User: The target is an RNA pseudouridylate synthase from Bacillota.

Target sequence: MKFSYVADRRTKVKTFLKSHDVSKALLAKVKFKGGNIWVNGVEQNAIYLLDIGDVVTIEIPDEEGFESLKPIKHDLNIVYEDDNFLIINKPDGVASIPSILHSNTMANFVKNYYLEQDYPNKQVHIVTRLDKDTSGLMLFAKHGYAHARLDKQLQKK

Starting minibinder: NNKKAKKKMKKLLKKAKKELLGAPNQQQVLMGIGIFMQEAIKIMKGMSKKDKKKAKKEAVDIAIEAMKAHDFSDKEIKEQSDGLRKELKKQ

Computed backbone of the complex, before any changes:
């Protein structure tokens, strides 16, 4: 999955990407684990010096997720979805994540949905959990970059 | 049989430790522990009472190690581990 930003100052790629919530750990995945960095369509490294107006593109590598998270087919009340986020209205009586007590959870249903959509990123990122007996909106990130940005926003409040 | 179940359990414990220590945040650790425990319980059905008791302790120890590595508080770790022990005792 690719994300593009326009440099607003003269700085190194890594410094610029950090200001866009690309952590050192995420940058390492982009560099060494199947991602990439381009500046104006040309592959570049993290120490490349940007000029104002340069277009920086990063490719976030696909995630496999937990292999043992069983995909389970179930209707989902999807309220919103884009490339970064998935918002589902959870019914009461359904747990958010697997446990010893709960096997058919929102995480399992979302895993199946990702497989049915043939999404390349298969990691289920639960951003907000709800108690089993609570109904309401659950927020999922569709990749680790979106998850990290959302976690920062939630911590501000 | 017990021998096959023990081999599967040893393999699962090794895999779970690696995956949980490598999880990116606390939410993914909790989800990973839940998945791990579900798989462990399936394998325990084929184990002797003695080996099952040992496997339960090892599974809880791995969950504790993962939570410590992800900066869970002592209170959170105790609550989670006590809950796991209580539910595993029923198995």
């Amino acid at each position: 999955m690719k994300f593009s930003y326009v440099a607003d100052r003269r700085t190194k790629v890594k410094t610029f990407l950090k200001s866009h919530d690309v952590s050192k750990a995420l940058l390492a995945k982009v560099k060494f684990k199947g991602g990439n960095i381009w500046v104006n369509g040309v592959e570049q490294n993290a120490i490349y010096l940007l000029d104002i107006g340069d277009v920086v593109t990063i490719e976030i590598p696909d995630e496999e997720g937990f292999e043992s998270l069983k995909p389970i087919k179930h209707d989902l009340n999807i309220v919103y979805e884009d490339d970064n986020f998935l918002i589902i209205n959870k019914p009461d009586g359904v747990a958010s994540i697997p446990s010893i007590l709960h096997s058919n959870t929102m995480a399992n249903f979302v895993k199946n949905y990702y497989l049915e959509q043939d999404y390349p990123n298969k990691q289920v990122h639960i951003v907000t959990r709800l108690d089993k007996d609570t109904s309401g909106l659950m927020l999922f990130a569709k990749h680790g970059y979106a998850h990290a940005r959302l976690d920062k926003q939630l911590q501000k409040k | 049989n017990n021998k096959k179940a023990k081999k599967k359990m040893k393999k699962l414990l090794k895999k779970a430790k690696k995956e949980l220590l490598g999880a990116p945040n606390q939410q993914q650790v909790l989800m990973g522990i839940g998945i791990f425990m579900q798989e462990a319980i399936k394998i325990m059905k084929g184990m002797s009472k003695k080996d099952k008791k040992k496997a339960k302790k090892e599974a809880v120890d791995i969950a504790i190690e993962a939570m410590k590595a992800h900066d869970f508080s002592d209170k959170e770790i105790k609550e989670q581990s006590d809950g796991l022990r209580k539910e595993l005792k029923k198995q």

All structures and outcomes here are computed predictions, and nothing has been measured.

The first step is K4→M, in the binder's first helix, where the lysine has no steady contact with the target. What happens?

Reply: Predicted affinity stays about the same. The methionine makes no lasting contact either, so the position probably matters little to the interface. The starting design remains the running best.

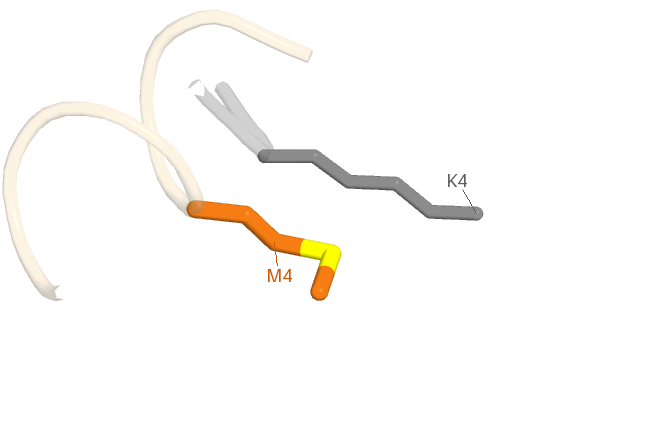
K4→M, with no target residue near enough to draw; close-ups show the old side chain in gray, the new one in orange and target residues in blue. Throughout, dashed lines are the polar contacts of just the one model drawn; the text counts only contacts that most of the models share.

User: In helix 2, the binder's Q28 hydrogen-bonds to the backbone of the target's V124. What does Q28→N do?

Reply: Computed binding holds level, and Q28 stays. The shorter amide bonds to the backbone of the target's I126 instead, so one hydrogen bond seems to stand in for the other.

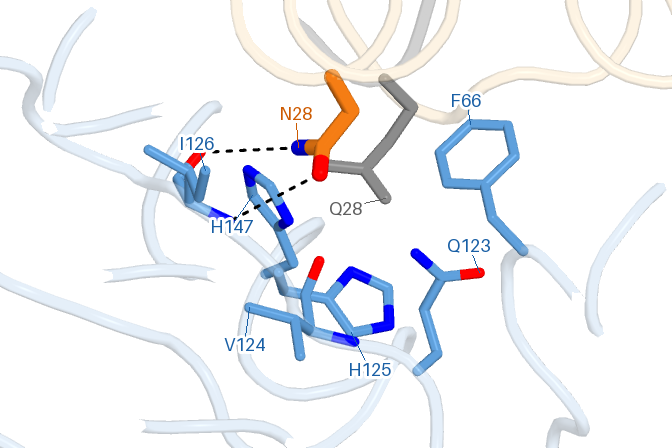
Q28→N, with target residues including V124, H125, I126 and H147.

User: What about E87→F in helix 4? The glutamate lies against the target's I100 and L101.

Reply: Predicted affinity falls sharply, so the replacement is dropped. Phenylalanine touches the same residues, and the contacts don't explain the loss. Hydrophobic neighbors are evidently no guarantee that an aromatic ring will suit a site.

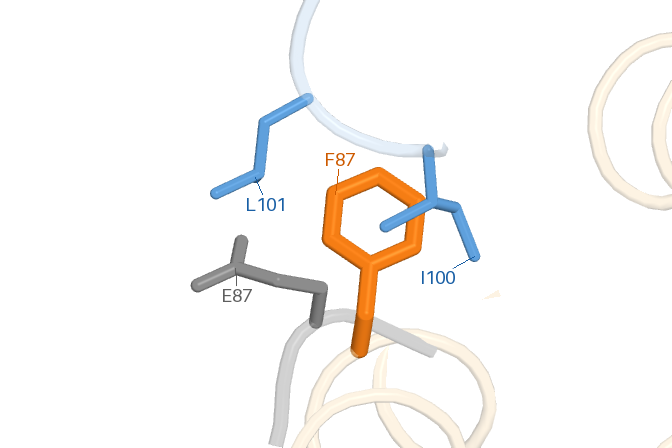
E87→F beside the target's I100 and L101.

User: The binder's K42, in helix 2, sits close to a like charge, the target's K70. How does K42→R fare?

Reply: There is no real change in computed binding, and K42 is retained. Arginine is also positive, so any repulsion from K70 presumably persists. Added contacts elsewhere, including a hydrogen bond from the binder's N25 to the target's D151, bring no net gain.

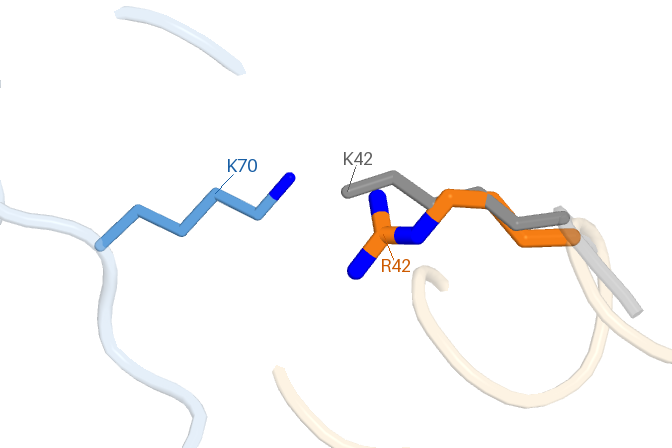
K42→R near the target's K70.

User: Next is Q38→F in helix 2. The glutamine rests on the target's S99 and hydrogen-bonds to the backbone of S99 and H102.

Reply: Predicted affinity is essentially unchanged, so Q38 stays. The ring cannot make those hydrogen bonds, but it lies against the target's S99 and S103. That packing may compensate for the lost polar contacts.

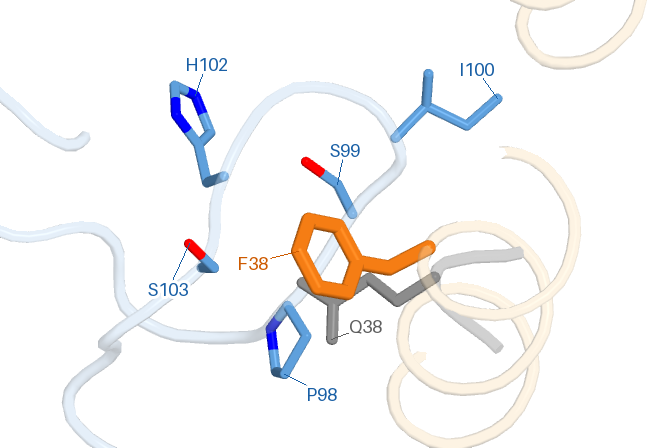
Q38→F with the target's P98, S99, I100, H102 and S103.

User: The binder's last residue, Q91, only grazes the target's I100. Does Q91→E matter?

Reply: Computed binding comes out about the same, and the replacement is not kept. The glutamate has no steady target contact, which suggests that the original light touch contributes little.

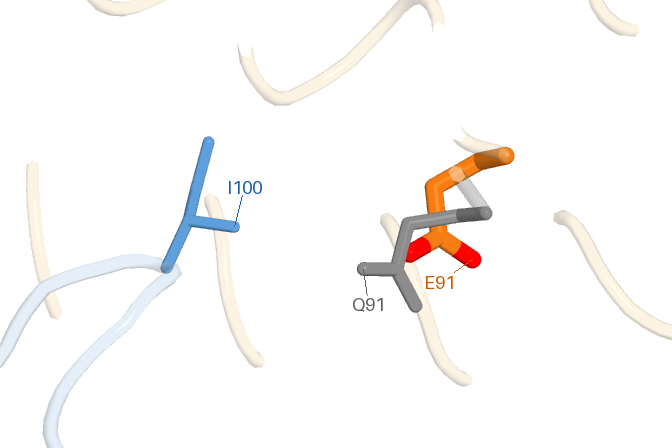
Q91→E near the target's I100.

User: And G34→P, within helix 2, where the glycine is in faint contact with the target's P98 and S99?

Reply: Computed binding goes down, and the starting design is still the running best. Proline presses more fully against P98 and S99, but the binder's L88 loses the target's I100, and the binder's Q27 switches its hydrogen bond from the target's R129 to H147. Proline lacks the backbone NH that a helix relies on, so it may distort this one or crowd the target loop.

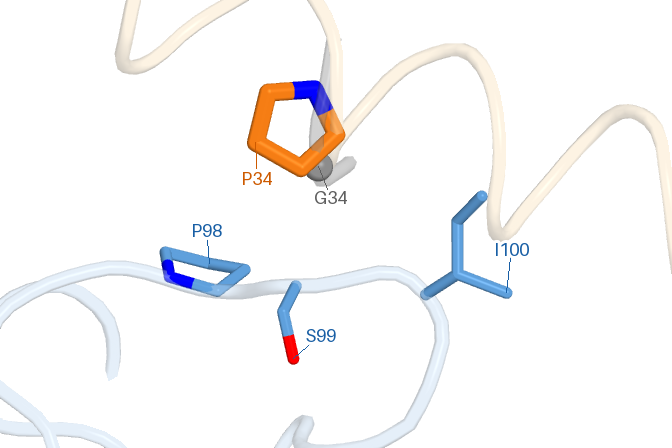
G34→P facing the target's P98, S99 and I100.

User: E39, also in helix 2, leans on the target's S68. What comes of E39→I?

Reply: The step leaves predicted affinity about where it was, so E39 remains. Isoleucine only brushes S68, while the binder's M31 picks up the target's A107 and I126. The glutamate's charge appears dispensable here.

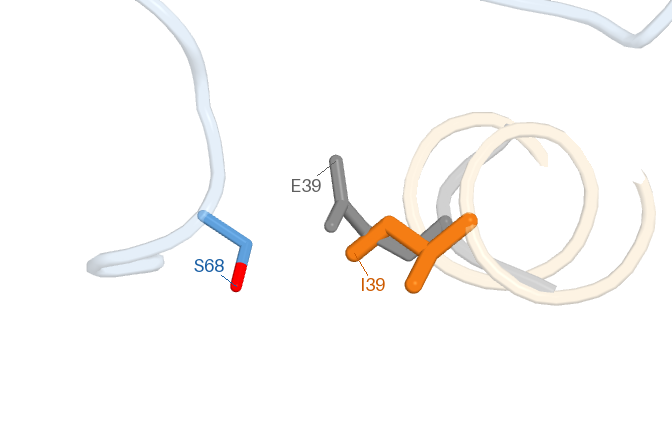
E39→I beside the target's S68.

User: Now L30→E in helix 2. The leucine makes only slight contact with the target's I97 and R129.

Reply: Predicted affinity rises, and this becomes the running best. E30 forms a salt bridge with R129. The binder's Q27 gives up its hydrogen bond to R129 for one to the target's D151, and the binder's Q28 moves its bond from the target's V124 backbone to H147. The likely reason for the gain is that a poorly engaged leucine gives way to a charge that complements the arginine, though the rearranged glutamines may contribute.

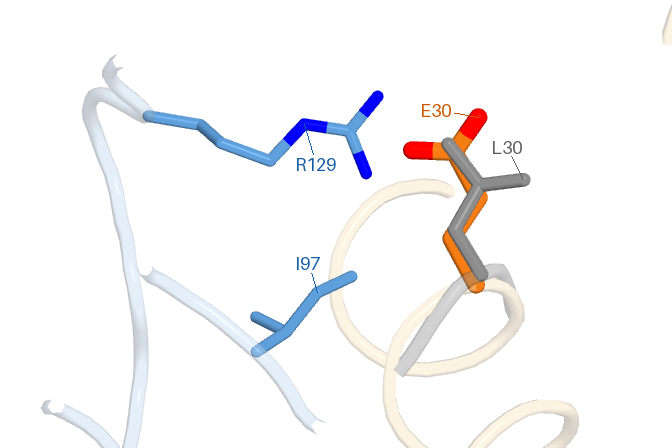
L30→E with the target's I97 and R129.

User: With E30 in place, the step is P24→K, in the loop before helix 2. The proline sits against the target's H125.

Reply: Computed binding hardly moves, and P24 stays. Lysine finds no steady partner, and the binder's K15 loses its salt bridge to the target's E67. New hydrogen bonds, from the binder's E19 to the target's S68 and from the binder's Q27 to the target's I126 backbone, may offset the losses.

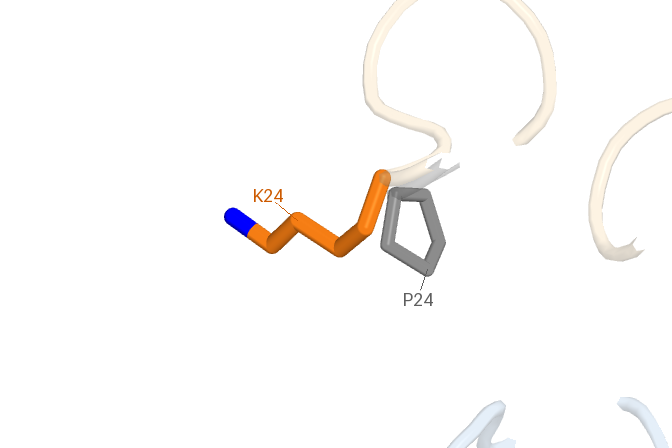
P24→K, with the old binder laid onto the new pose and no target residue close enough to draw.

User: G32, in helix 2, just reaches the target's F66. What is the effect of G32→V?

Reply: Predicted affinity falls, so the glycine is kept. Valine does nestle against F66, but the binder's P24, N25 and Q27 lose contacts with the target's H125, H147 and D151, respectively. The branched side chain may act as a wedge, shifting the binder away from that patch.

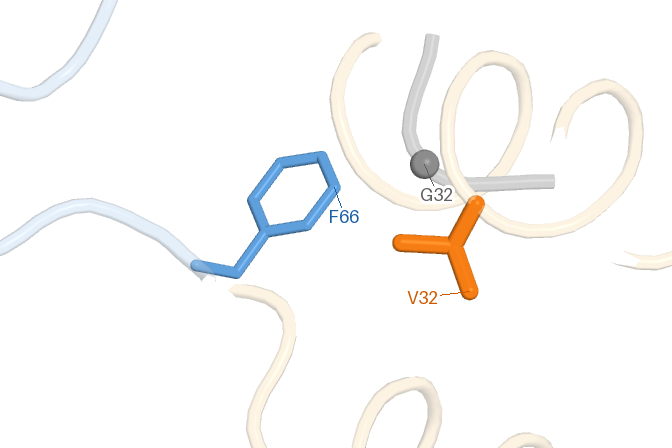
G32→V next to the target's F66.

User: The binder's A23, in the loop before helix 2, also skims the target's F66. How does A23→Q turn out?

Reply: Computed binding goes up, and Q23 joins E30 in the running best. The longer side chain lies against F66. The binder's Q27 and Q28 gain hydrogen bonds to the target backbone at V127 and V124, respectively, although the binder's E19 eases off F66 and its P24 leaves the target's H125. A loop position may have room to reach the ring while letting the start of helix 2 settle against the target.

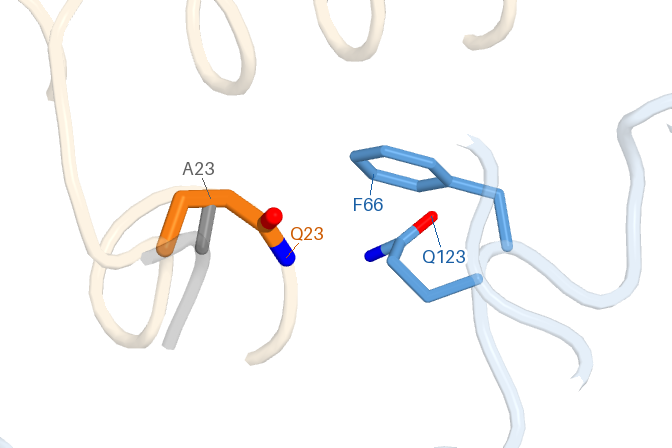
A23→Q with the target's F66 and Q123.

User: In helix 1, E19 now has only glancing contact with the target's F66 and E67. What about E19→K?

Reply: Predicted affinity shows no clear shift, and E19 stays. Lysine rests on F66 and hydrogen-bonds to the backbone of the target's G65. It forms no salt bridge with E67, which may be why reversing the charge earns nothing.

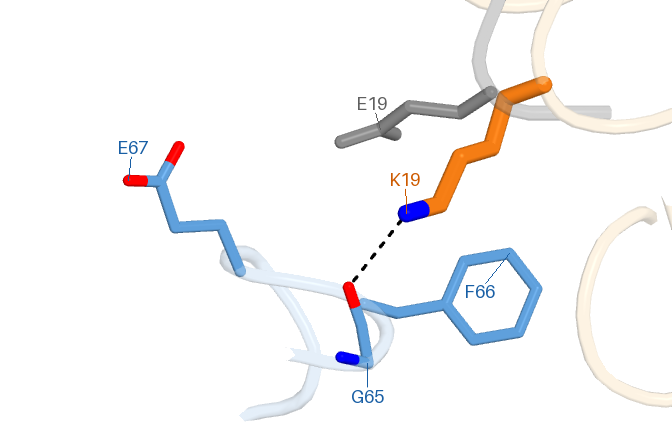
E19→K near the target's G65, F66 and E67.

User: The next step is M31→L in helix 2. The methionine sits among the target's F66, I97, V124 and I126.

Reply: Up goes computed binding, and L31 is carried forward with Q23 and E30. Leucine keeps F66 and I97, lets go of V124 and I126, and adds the target's P98. The binder's Q38 also settles against P98, and its E19 returns to F66. Leucine is less flexible than methionine and favors helices, so it plausibly fits this hydrophobic patch at a lower cost in ordering.

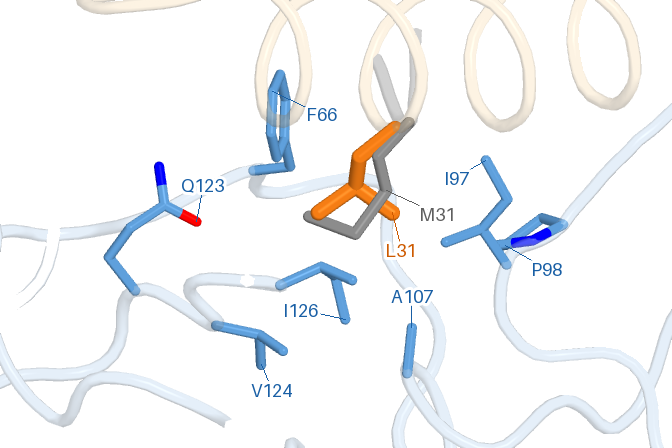
M31→L among target residues including F66, I97, P98, V124 and I126.

User: I41, further along helix 2, is in contact with the target's I100. Does I41→L change anything?

Reply: Predicted affinity is much the same, so I41 is retained. Leucine also covers I100, and the binder's Q91 draws closer to that residue. Either aliphatic shape seems to serve.

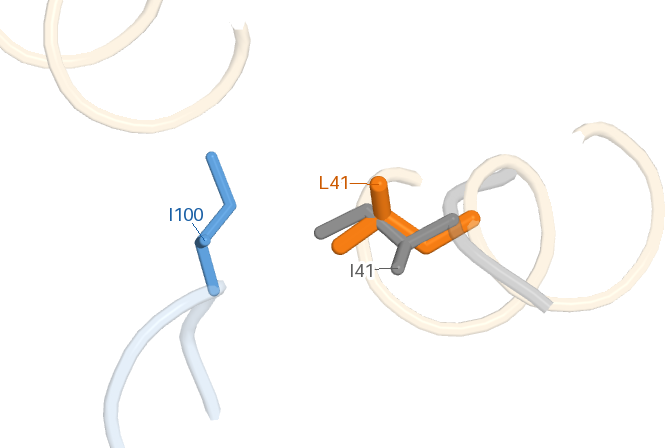
I41→L against the target's I100.

User: The binder's M37, in helix 2, also meets the target's I100. What happens with M37→R?

Reply: Computed binding goes down steeply, and the replacement is discarded. The prediction yields no reliable placement of the binder, so no new contacts can be described. A long, charged side chain probably fits badly in the nonpolar packing around I100.

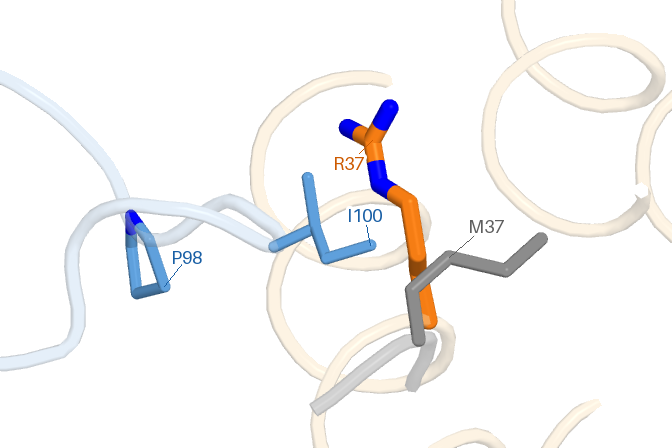
M37→R with the target's P98 and I100.

User: And M37→W, replacing that same methionine against the target's I100?

Reply: Predicted affinity falls a long way here too, and M37 stays. Tryptophan still touches I100, but the binder's E19 and E39 lose the target's F66 and S68, while the binder's F36 comes against F66. The bulky ring may shift the binder's seating. Taken with the arginine result, this suggests that the site needs a nonpolar side chain of modest size.

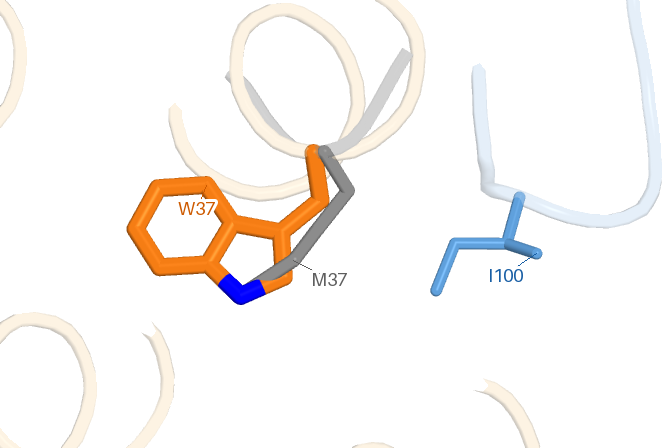
M37→W beside the target's I100.

User: Which design is best overall?

Reply: The one carrying A23→Q/L30→E/M31→L. Its predicted affinity is far above that of the start, and its interface is modelled with confidence.

Final sequence: NNKKAKKKMKKLLKKAKKELLGQPNQQQVELGIGIFMQEAIKIMKGMSKKDKKKAKKEAVDIAIEAMKAHDFSDKEIKEQSDGLRKELKKQ

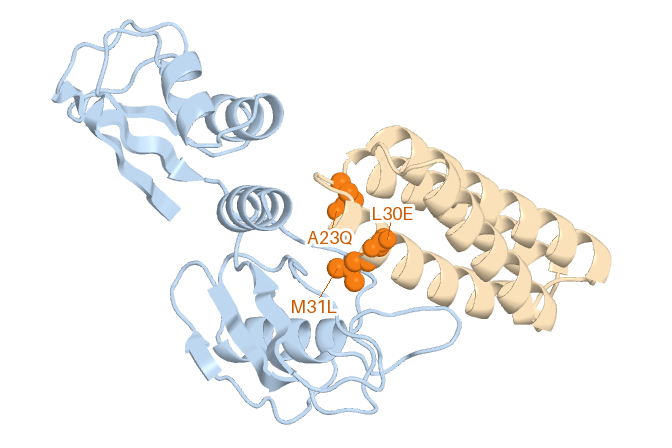
The whole final complex, with the target in pale blue, the binder in pale orange and the side chains that differ from the start as orange spheres.

User: What does this target want from a binder?

Reply: The predictions favor a helix laid across the target's loops, with well-fitted nonpolar side chains at its center. The binder's L31 and I35 cover the target's F66 and P98, with leucine preferred to methionine at 31, and the binder's Q23 reaches F66 from the adjoining loop. The target's I100 is surrounded by the binder's M37, I41, E87 and L88. Methionine is the best of the residues tried at 37, while 41 takes isoleucine or leucine.

Around that core, the predictions favor matched polar groups, especially a glutamate at binder position 30 for the target's R129. The binder's N25, Q27 and Q28 hydrogen-bond with the target's H147, D151 and backbone at V124, I126 and V127. The binder's K15 pairs with the target's E67, and its Q38 bonds to the target loop from S99 to S103, although phenylalanine did about as well there in the starting design.

The replacements to avoid are arginine or tryptophan at binder position 37 and phenylalanine at 87, which lower computed binding most. The glycines at 32 and 34 are also favored over valine and proline, respectively: both replacements add local contact, yet predicted affinity falls.